User: A helical tyrosine sits amid the hydrophobic side chains of this site on a toprim domain-containing protein from Spiroplasma.

Target: MFVCLFCHNDLRDQTKLCVVSNFFDIIKIEATKVFNGVYHVLNGEINVKNGITPDKLTFPALESRMNDKIIKEVIIAVGATFEGEVTAQYLKTFLQSFDIKISRLAQGIPIYWWFFRLLLMR

Starting nanobody: QVQLVESGGGPVEAGGSLRLSCAASGRTSGILIVAWFRQAPGKEREFLSVLWVVIGYPSIADSVKGRFTMSRDPAKITVYLQMNGLKPEDTAVYYCAAGSRGLGPHRYEAEGYKDWGQGTQVTVSS

Here is the predicted structure of the unmutated complex.
Amino acid sequence: MFVCLFCHNDLRDQTKLCVVSNFFDIIKIEATKVFNGVYHVLNGEINVKNGITPDKLTFPALESRMNDKIIKEVIIAVGATFEGEVTAQYLKTFLQSFDIKISRLAQGIPIYWWFFRLLLMR
Amino acid sequence: QVQLVESGGGPVEAGGSLRLSCAASGRTSGILIVAWFRQAPGKEREFLSVLWVVIGYPSIADSVKGRFTMSRDPAKITVYLQMNGLKPEDTAVYYCAAGSRGLGPHRYEAEGYKDWGQGTQVTVSS
């Protein structure tokens, strides 16, 4: 499952899922050493003008993964661009049908600035 | 509980236009899609259009493309069906339906929806 990084790793918290737009966001988040869960990669963001709808991203795989009821918390870590905000809004609505905790990590901040905020919160 | 209320139906002459509204209330936070269907006497419900409500992206059935358009009110869960160039064959009860599963081919099928309005009658006279 190309969108399920670390899913076989028993040392990782399988109940916490971080949803990112692309693979390189995982590298940046892992560098902080503060997240011990698993990831889902959307492989893009929703873009209505270019016809990038949820079915063109990995939302079908995410839906299947959420139906397994292993995930108890989802952290939305998509970018703060216009497309990232649309994607975050869709994710929040999509996830309402599951009994989970939902939080958002990014608010228009490049991933390196997000790392800086995590350090300040220690 | 989601409650859906259609409005805007009624009699209209052939060639005329109507704008139907579907207002959602109650526990609307999980609504991903809203669709319009119609049912003519003695026929199965026919898919007309579906919209991803959060993103405002519609898909229209080929049979009515060019005459019908679907849109939403960005401030609330209300969707519209604008019907132009109406024909007597468009006479039917028009239903809106809401779904929480916004993916896959069941978006185009009545069986894919669990929340329905009571419908609004559209009657097109010749």
């Amino acid at each position: 499952m190309f969108v399920c990084l670390f899913c076989h790793n028993d040392l990782r918290d399988q109940t916490k899922l971080c949803v990112v737009s692309n693979f390189f966001d995982i590298i940046k988040i892992e560098a902080t050493k503060v997240f011990n869960g698993v990831y889902h990669v959307l492989n893009g963001e929703i873009n209505v003008k270019n016809g990038i709808t949820p079915d063109k991203l990995t939302f079908p795989a995410l839906e299947s993964r959420m139906n397994d009821k292993i995930i108890k918390e989802v952290i939305i870590a998509v970018g703060a661009t216009f497309e990232g905000e649309v994607t975050a809004q869709y994710l929040k609505t999509f996830l309402q049908s599951f009994d989970i905790k939902i939080s958002r990590l990014a608010q228009g901040i490049p991933i390196y600035w997000w790392f800086f905020r995590l350090l300040l919160m220690r | 509980q989601v409650q859906l209320v259609e409005s805007g139906g009624g009699p209209v002459e052939a060639g005329g236009s109507l704008r139907l509204s579907c207002a959602a209330s109650g526990r609307t936070s999980g609504i991903l899609i809203v669709a319009w269907f119609r049912q003519a006497p003695g026929k199965e419900r026919e898919f007309l259009s579906v919209l991803w409500v959060v993103i405002g992206y519609p898909s229209i059935a080929d049979s009515v493309k060019g005459r019908f358009t679907m849109s939403r009110d960005p401030a609330k869960i209300t969707v519209y069906l604008q019907m132009n160039g109406l024909k007597p064959e468009d006479t039917a009860v028009y239903y809106c339906a809401a779904g929480s599963r916004g993916l896959g081919p069941h978006r185009y099928e009545a069986e894919g929806y669990k929340d329905w309005g009571q419908g609004t009658q559209v009657t097109v006279s010749s």

Numbering sequentially along each chain, where do they meet?

Expert: The binder's Leu32 lies against that tyrosine, Tyr90, and CDR2 and CDR3 cover the surface nearby. All structures and outcomes here are model predictions, so experiments might show something different.

User: With Ser29 to Asn and Gly102 to Trp, would the binder lose grip?

Expert: Yes, its predicted grip loosens. Ser29 originally grazes the target's Thr93 and Gln96, and Gly102 its Tyr90. The candidate has no reliable pose, so crowding by tryptophan is only a guess. The starting design remains the template, the best so far.

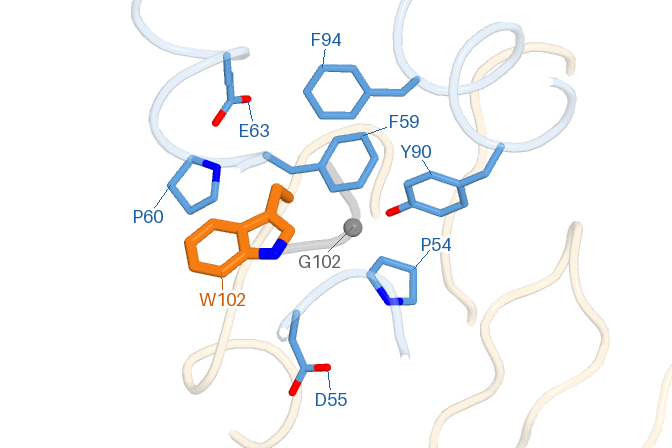
Gly102 to Trp, with the old residue gray, the new one orange, and target residues including Phe59, Tyr90 and Phe94 blue. Dashes in these pictures mark polar contacts in a single prediction; the description keeps to bonds found in a majority of the models.

User: Verdict on Ile31 to His with Ile55 to Trp?

Expert: Strongly detrimental, as modelled. Ile31 only brushes the target, but Ile55 nestles among its Ile46, Val48, Pro54 and Val86. Tryptophan may overfill that hydrophobic patch, though no dependable structure confirms it.

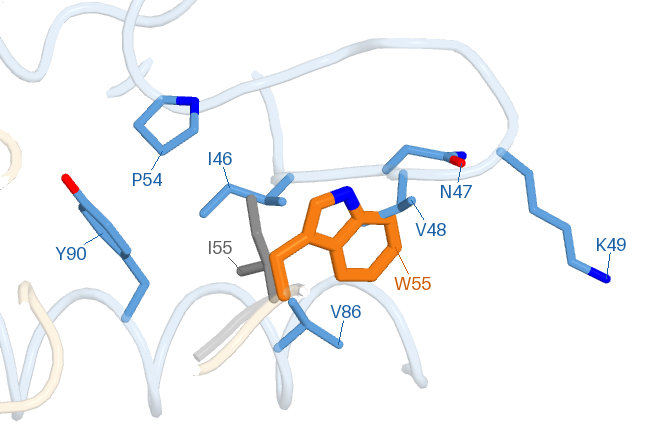
Ile55 to Trp, overlaid on the template's pose near target Ile46, Val48 and Val86.

User: Would you expect Ile55 to Pro to destabilise the complex?

Expert: Yes, greatly, by prediction. Isoleucine's hydrophobic contacts give way to an uncertain pose. In this template, proline's shorter reach or constrained backbone may unsettle CDR2.

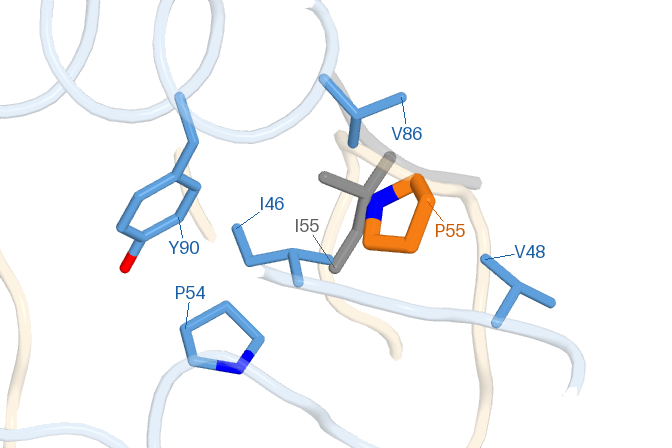
Ile55 to Pro beside target Ile46, Val48 and Pro54.

User: Would Ser29 to Thr plus Gly102 to Arg loosen the grip?

Expert: Yes, the computed grip loosens sharply. Both original residues touch the target lightly, and the candidate cannot be placed with confidence. Arginine may be too long here, but its effect is not isolated.

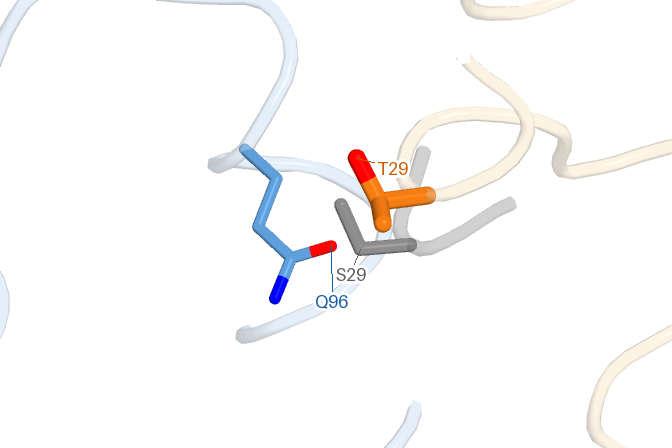
Ser29 to Thr beside target Gln96.

User: Verdict on Ile55 to Val with Arg107 to Tyr?

Expert: Predicted to be detrimental. Tyr107 rests on the target's Asp55, which arginine only skimmed, but the shorter valine loses target Val48 and Val86. The binder's Val54 and Leu103 also shed contacts, and these losses may outweigh the gain.

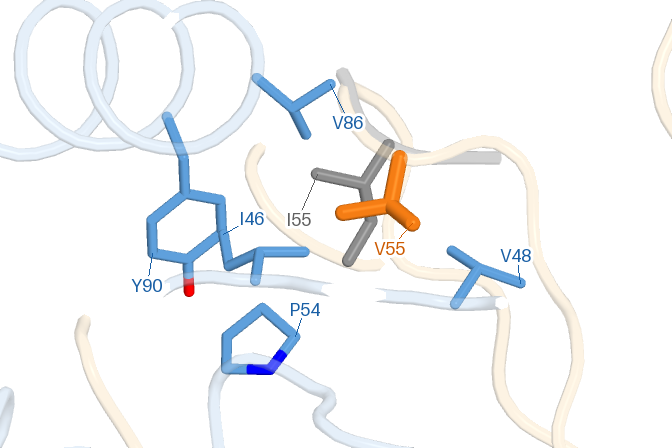
Ile55 to Val near target Ile46, Val48, Pro54 and Val86.

User: Would Ile33 to Glu, Ile55 to Pro and Gly102 to Pro together destabilise the complex?

Expert: No, it is likely stabilised, and this candidate becomes the template. Where Gly102 merely grazed target Tyr90, Pro102 sits against the target's Phe59, Pro60, Glu63 and Phe94. Pro55 keeps isoleucine's partners except Val86, and position 33 makes no lasting contact either way. The binder's Ser29 gains hydrogen bonds to target Gln96, and its Arg101 meets target Glu63, although its Val54 and Leu103 lose some packing.

Since Pro55 alone fares badly, its companions apparently make the difference, perhaps because Pro102 offers a compact nonpolar ring and stiffens CDR3.

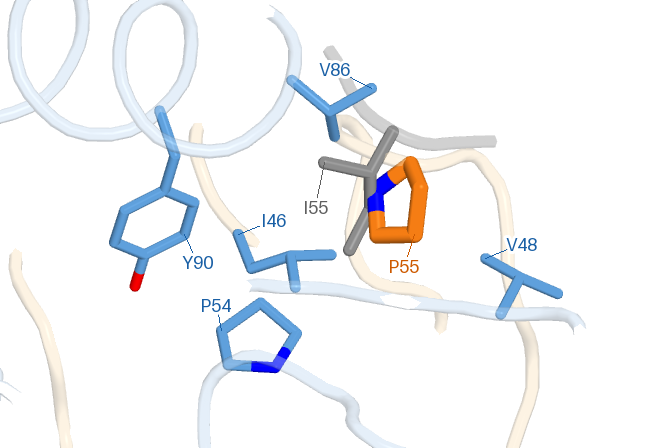
Ile55 to Pro with target Ile46, Val48, Pro54 and Val86.

User: Would a candidate with Val54 to Leu and Arg101 to Asp lose grip?

Expert: Yes, its predicted grip is far weaker. Val54 touches the target's Val86, Gln89 and Tyr90, while Arg101 forms a salt bridge with its Glu63. No trustworthy pose emerges, but aspartate could turn that attraction into repulsion.

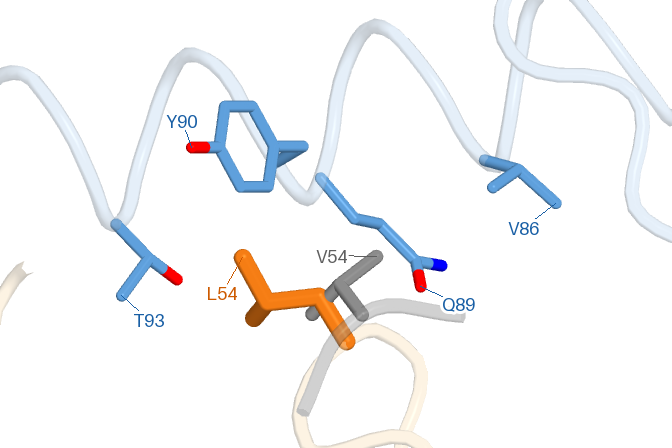
Val54 to Leu near target Val86, Gln89 and Tyr90.

User: Verdict on Trp52 to Ser?

Expert: Highly detrimental in the prediction. Trp52 spreads across the target's Thr53, Pro54 and Asp55. Small, polar serine probably cannot replace that broad surface, and the binder's placement becomes uncertain.

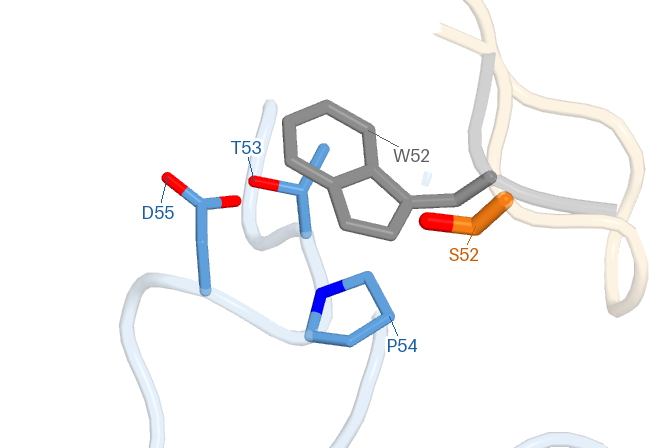
Trp52 to Ser beside target Thr53, Pro54 and Asp55.

User: Would you expect Gly56 to Asn with Gly99 to Ser to destabilise the complex?

Expert: No, it is predicted to be more stable, and both replacements join the template. Neither position steadily touches the target before or after, so contacts do not explain this. Replacing glycines may limit loop flexibility.

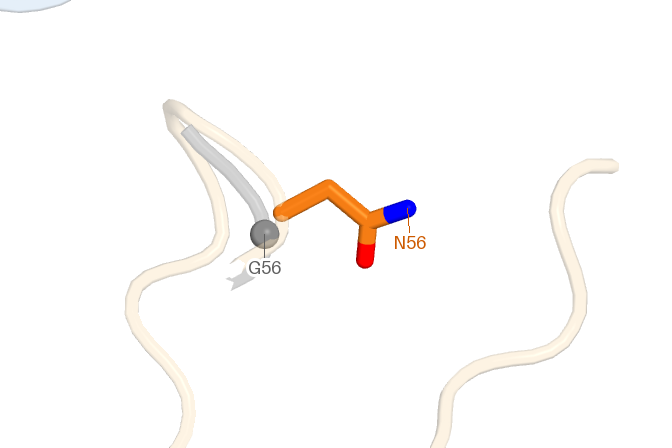
Gly56 to Asn, with no target residue close enough to draw.

User: Would Pro55 to Ile with Glu109 to Lys cost grip?

Expert: Yes, much of the modelled grip. The restored isoleucine reaches target Ile46 and Pro54 but misses Val48. The binder's Ser29 loses its backbone hydrogen bond, and Pro102 leaves target Pro60. Position 109 stays off the interface, though its charge reversal could still matter.

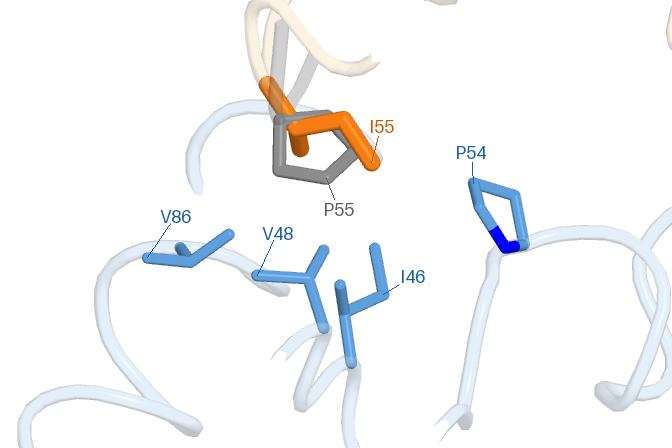
Pro55 to Ile near target Ile46, Val48 and Pro54.

User: Verdict on Leu32 to Lys with Arg107 to Val?

Expert: Computed to be very detrimental. Leu32 covers the target's Tyr90, Thr93 and Phe94, whereas lysine keeps only Phe94, plausibly because charge suits this patch poorly. Valine still touches target Asp55 but cannot form arginine's salt bridge. The binder's Tyr108 gains a hydrogen bond to that aspartate, while its Ser29 loses those to target Gln96.

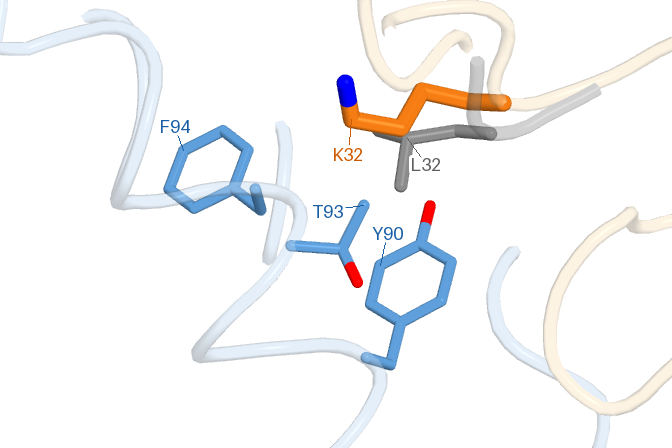
Leu32 to Lys beside target Tyr90, Thr93 and Phe94.

User: Would Leu32 to Gly destabilise the complex?

Expert: Yes, severe destabilisation is expected. Glycine removes the side chain covering the target's Tyr90 and Phe94, and no convincing pose remains. This lone replacement suggests that leucine is a hydrophobic anchor.

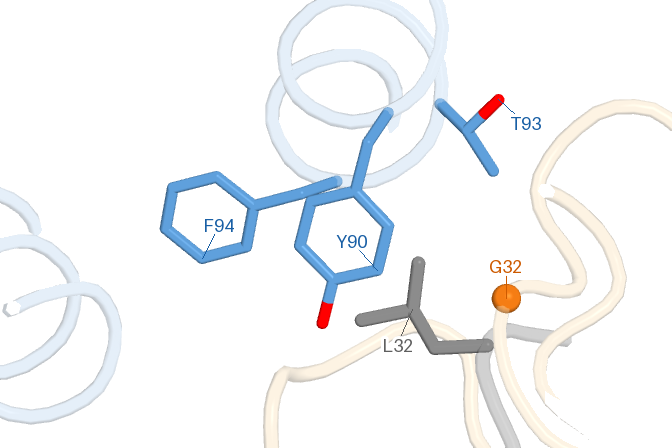
Leu32 to Gly beside target Tyr90, Thr93 and Phe94.

User: If the Gly112 to Glu candidate were made, would it lose grip?

Expert: No, its predicted grip tightens, making it the template. Neither residue at this CDR3 position holds a target contact, leaving the gain unexplained. Loop shape or overall charge might contribute.

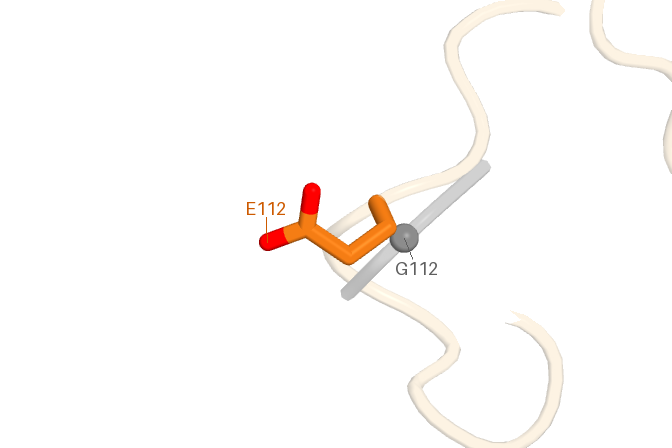
Gly112 to Glu, with no target residue near enough to show.

User: Verdict on Gly30 to Phe, Leu32 to Phe and Val54 to Asn?

Expert: Markedly detrimental, by prediction. Gly30 skims the target helix on which Leu32 and Val54 rest. Added rings might crowd it, and asparagine might suit target Tyr90 less than valine does, but the pose is unreliable and the causes inseparable.

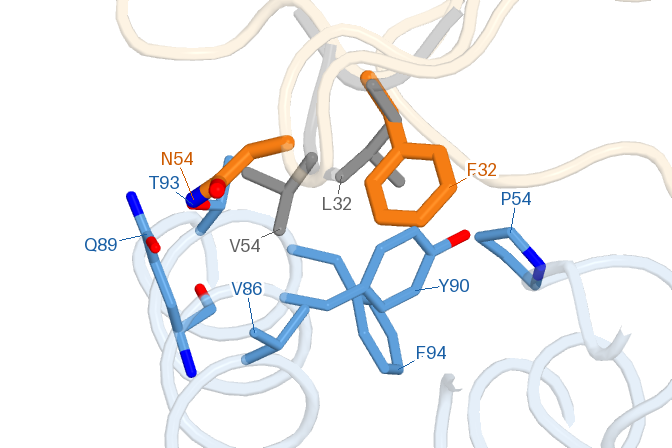
Val54 to Asn and Leu32 to Phe, overlaid on the template's pose near target Gln89, Tyr90 and Phe94.

User: Would you expect Val54 to Phe with Tyr57 to Ile to destabilise the complex?

Expert: Yes, modelled stability falls steeply. Phe54 keeps target Gln89 but trades Tyr90 for Val86, while Ile57 retains tyrosine's partners, target Val48 and Thr53. The binder's Ser29, Pro55 and Pro102 also lose contacts, so the larger ring may shift its seating.

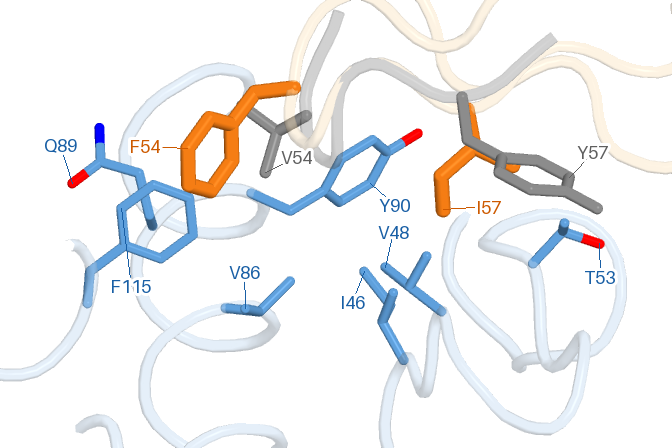
Val54 to Phe and Tyr57 to Ile near target Val48, Thr53, Val86 and Gln89.

User: Would Tyr57 to Phe, Pro102 to Asp and Arg107 to Gly loosen the grip?

Expert: Yes, a large loss is predicted. Tyr57 loses its hydroxyl, glycine cannot bridge to target Asp55, and aspartate brings negative charge to where proline meets the target's Glu63 and phenylalanines. Without a credible pose, any of these could be responsible.

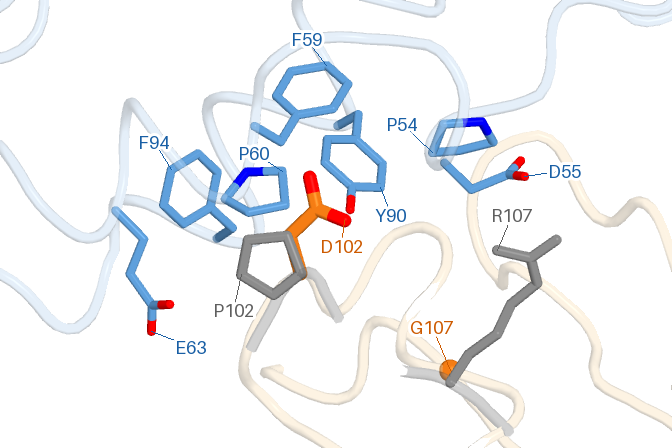
Pro102 to Asp and Arg107 to Gly, overlaid on the template's pose near target Asp55, Phe59 and Glu63.

User: Verdict on Pro55 to Met?

Expert: Detrimental, as computed. Methionine keeps proline's partners and adds target Val86, while the binder's Val54 gains target Thr93 and its Pro102 trades target Pro60 for Tyr90. The contacts do not explain the decline, but this template may benefit from proline's rigidity.

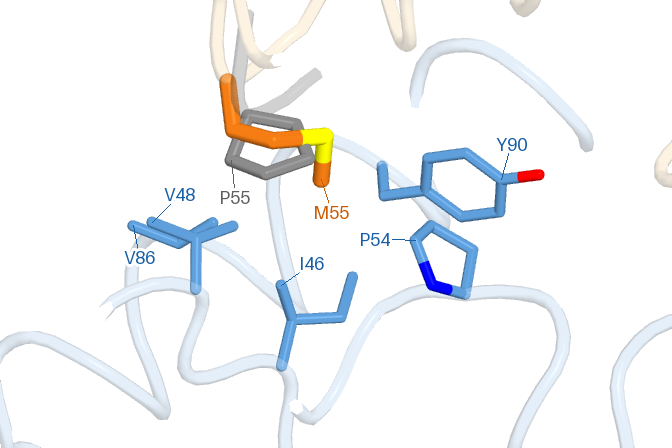
Pro55 to Met near target Ile46, Val48, Pro54 and Val86.

User: Which design is best overall?

Expert: The one carrying Ile33 to Glu, Ile55 to Pro, Gly56 to Asn, Gly99 to Ser, Gly102 to Pro and Gly112 to Glu. It is predicted to bind far better than the start, with a confidently modelled interface.

Final sequence: QVQLVESGGGPVEAGGSLRLSCAASGRTSGILEVAWFRQAPGKEREFLSVLWVVPNYPSIADSVKGRFTMSRDPAKITVYLQMNGLKPEDTAVYYCAASSRPLGPHRYEAEEYKDWGQGTQVTVSS

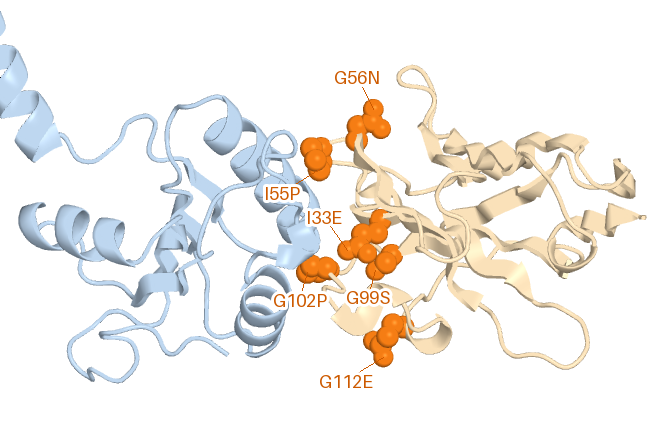
The final complex, with the target pale blue, the binder pale orange and side chains differing from the start as orange spheres.

User: What does this target want from a binder?

Expert: The predictions favor modest nonpolar side chains against its helices: Leu32 on target Tyr90, Thr93 and Phe94, Val54 on target Gln89 and Tyr90, and Pro102 by target Phe59 and Phe94. They favor broad Trp52 over target Thr53 to Asp55, with Tyr57 alongside. Pro55 suits the target's Ile46 and Val48, but only in company with other replacements.

Polar contacts complete the interface, with Ser29 bonding to target Gln96, and Arg101 and Arg107 pairing with target Glu63 and Asp55. Replacing some loop glycines outside the interface with polar residues is also favored.

The clearest things to avoid are stripping down Leu32 or Trp52. With less certainty, because those replacements come in combinations, the predictions also disfavor bulky rings at binder positions 54, 55 and 102, charge at 32 or 102, and giving up either salt bridge.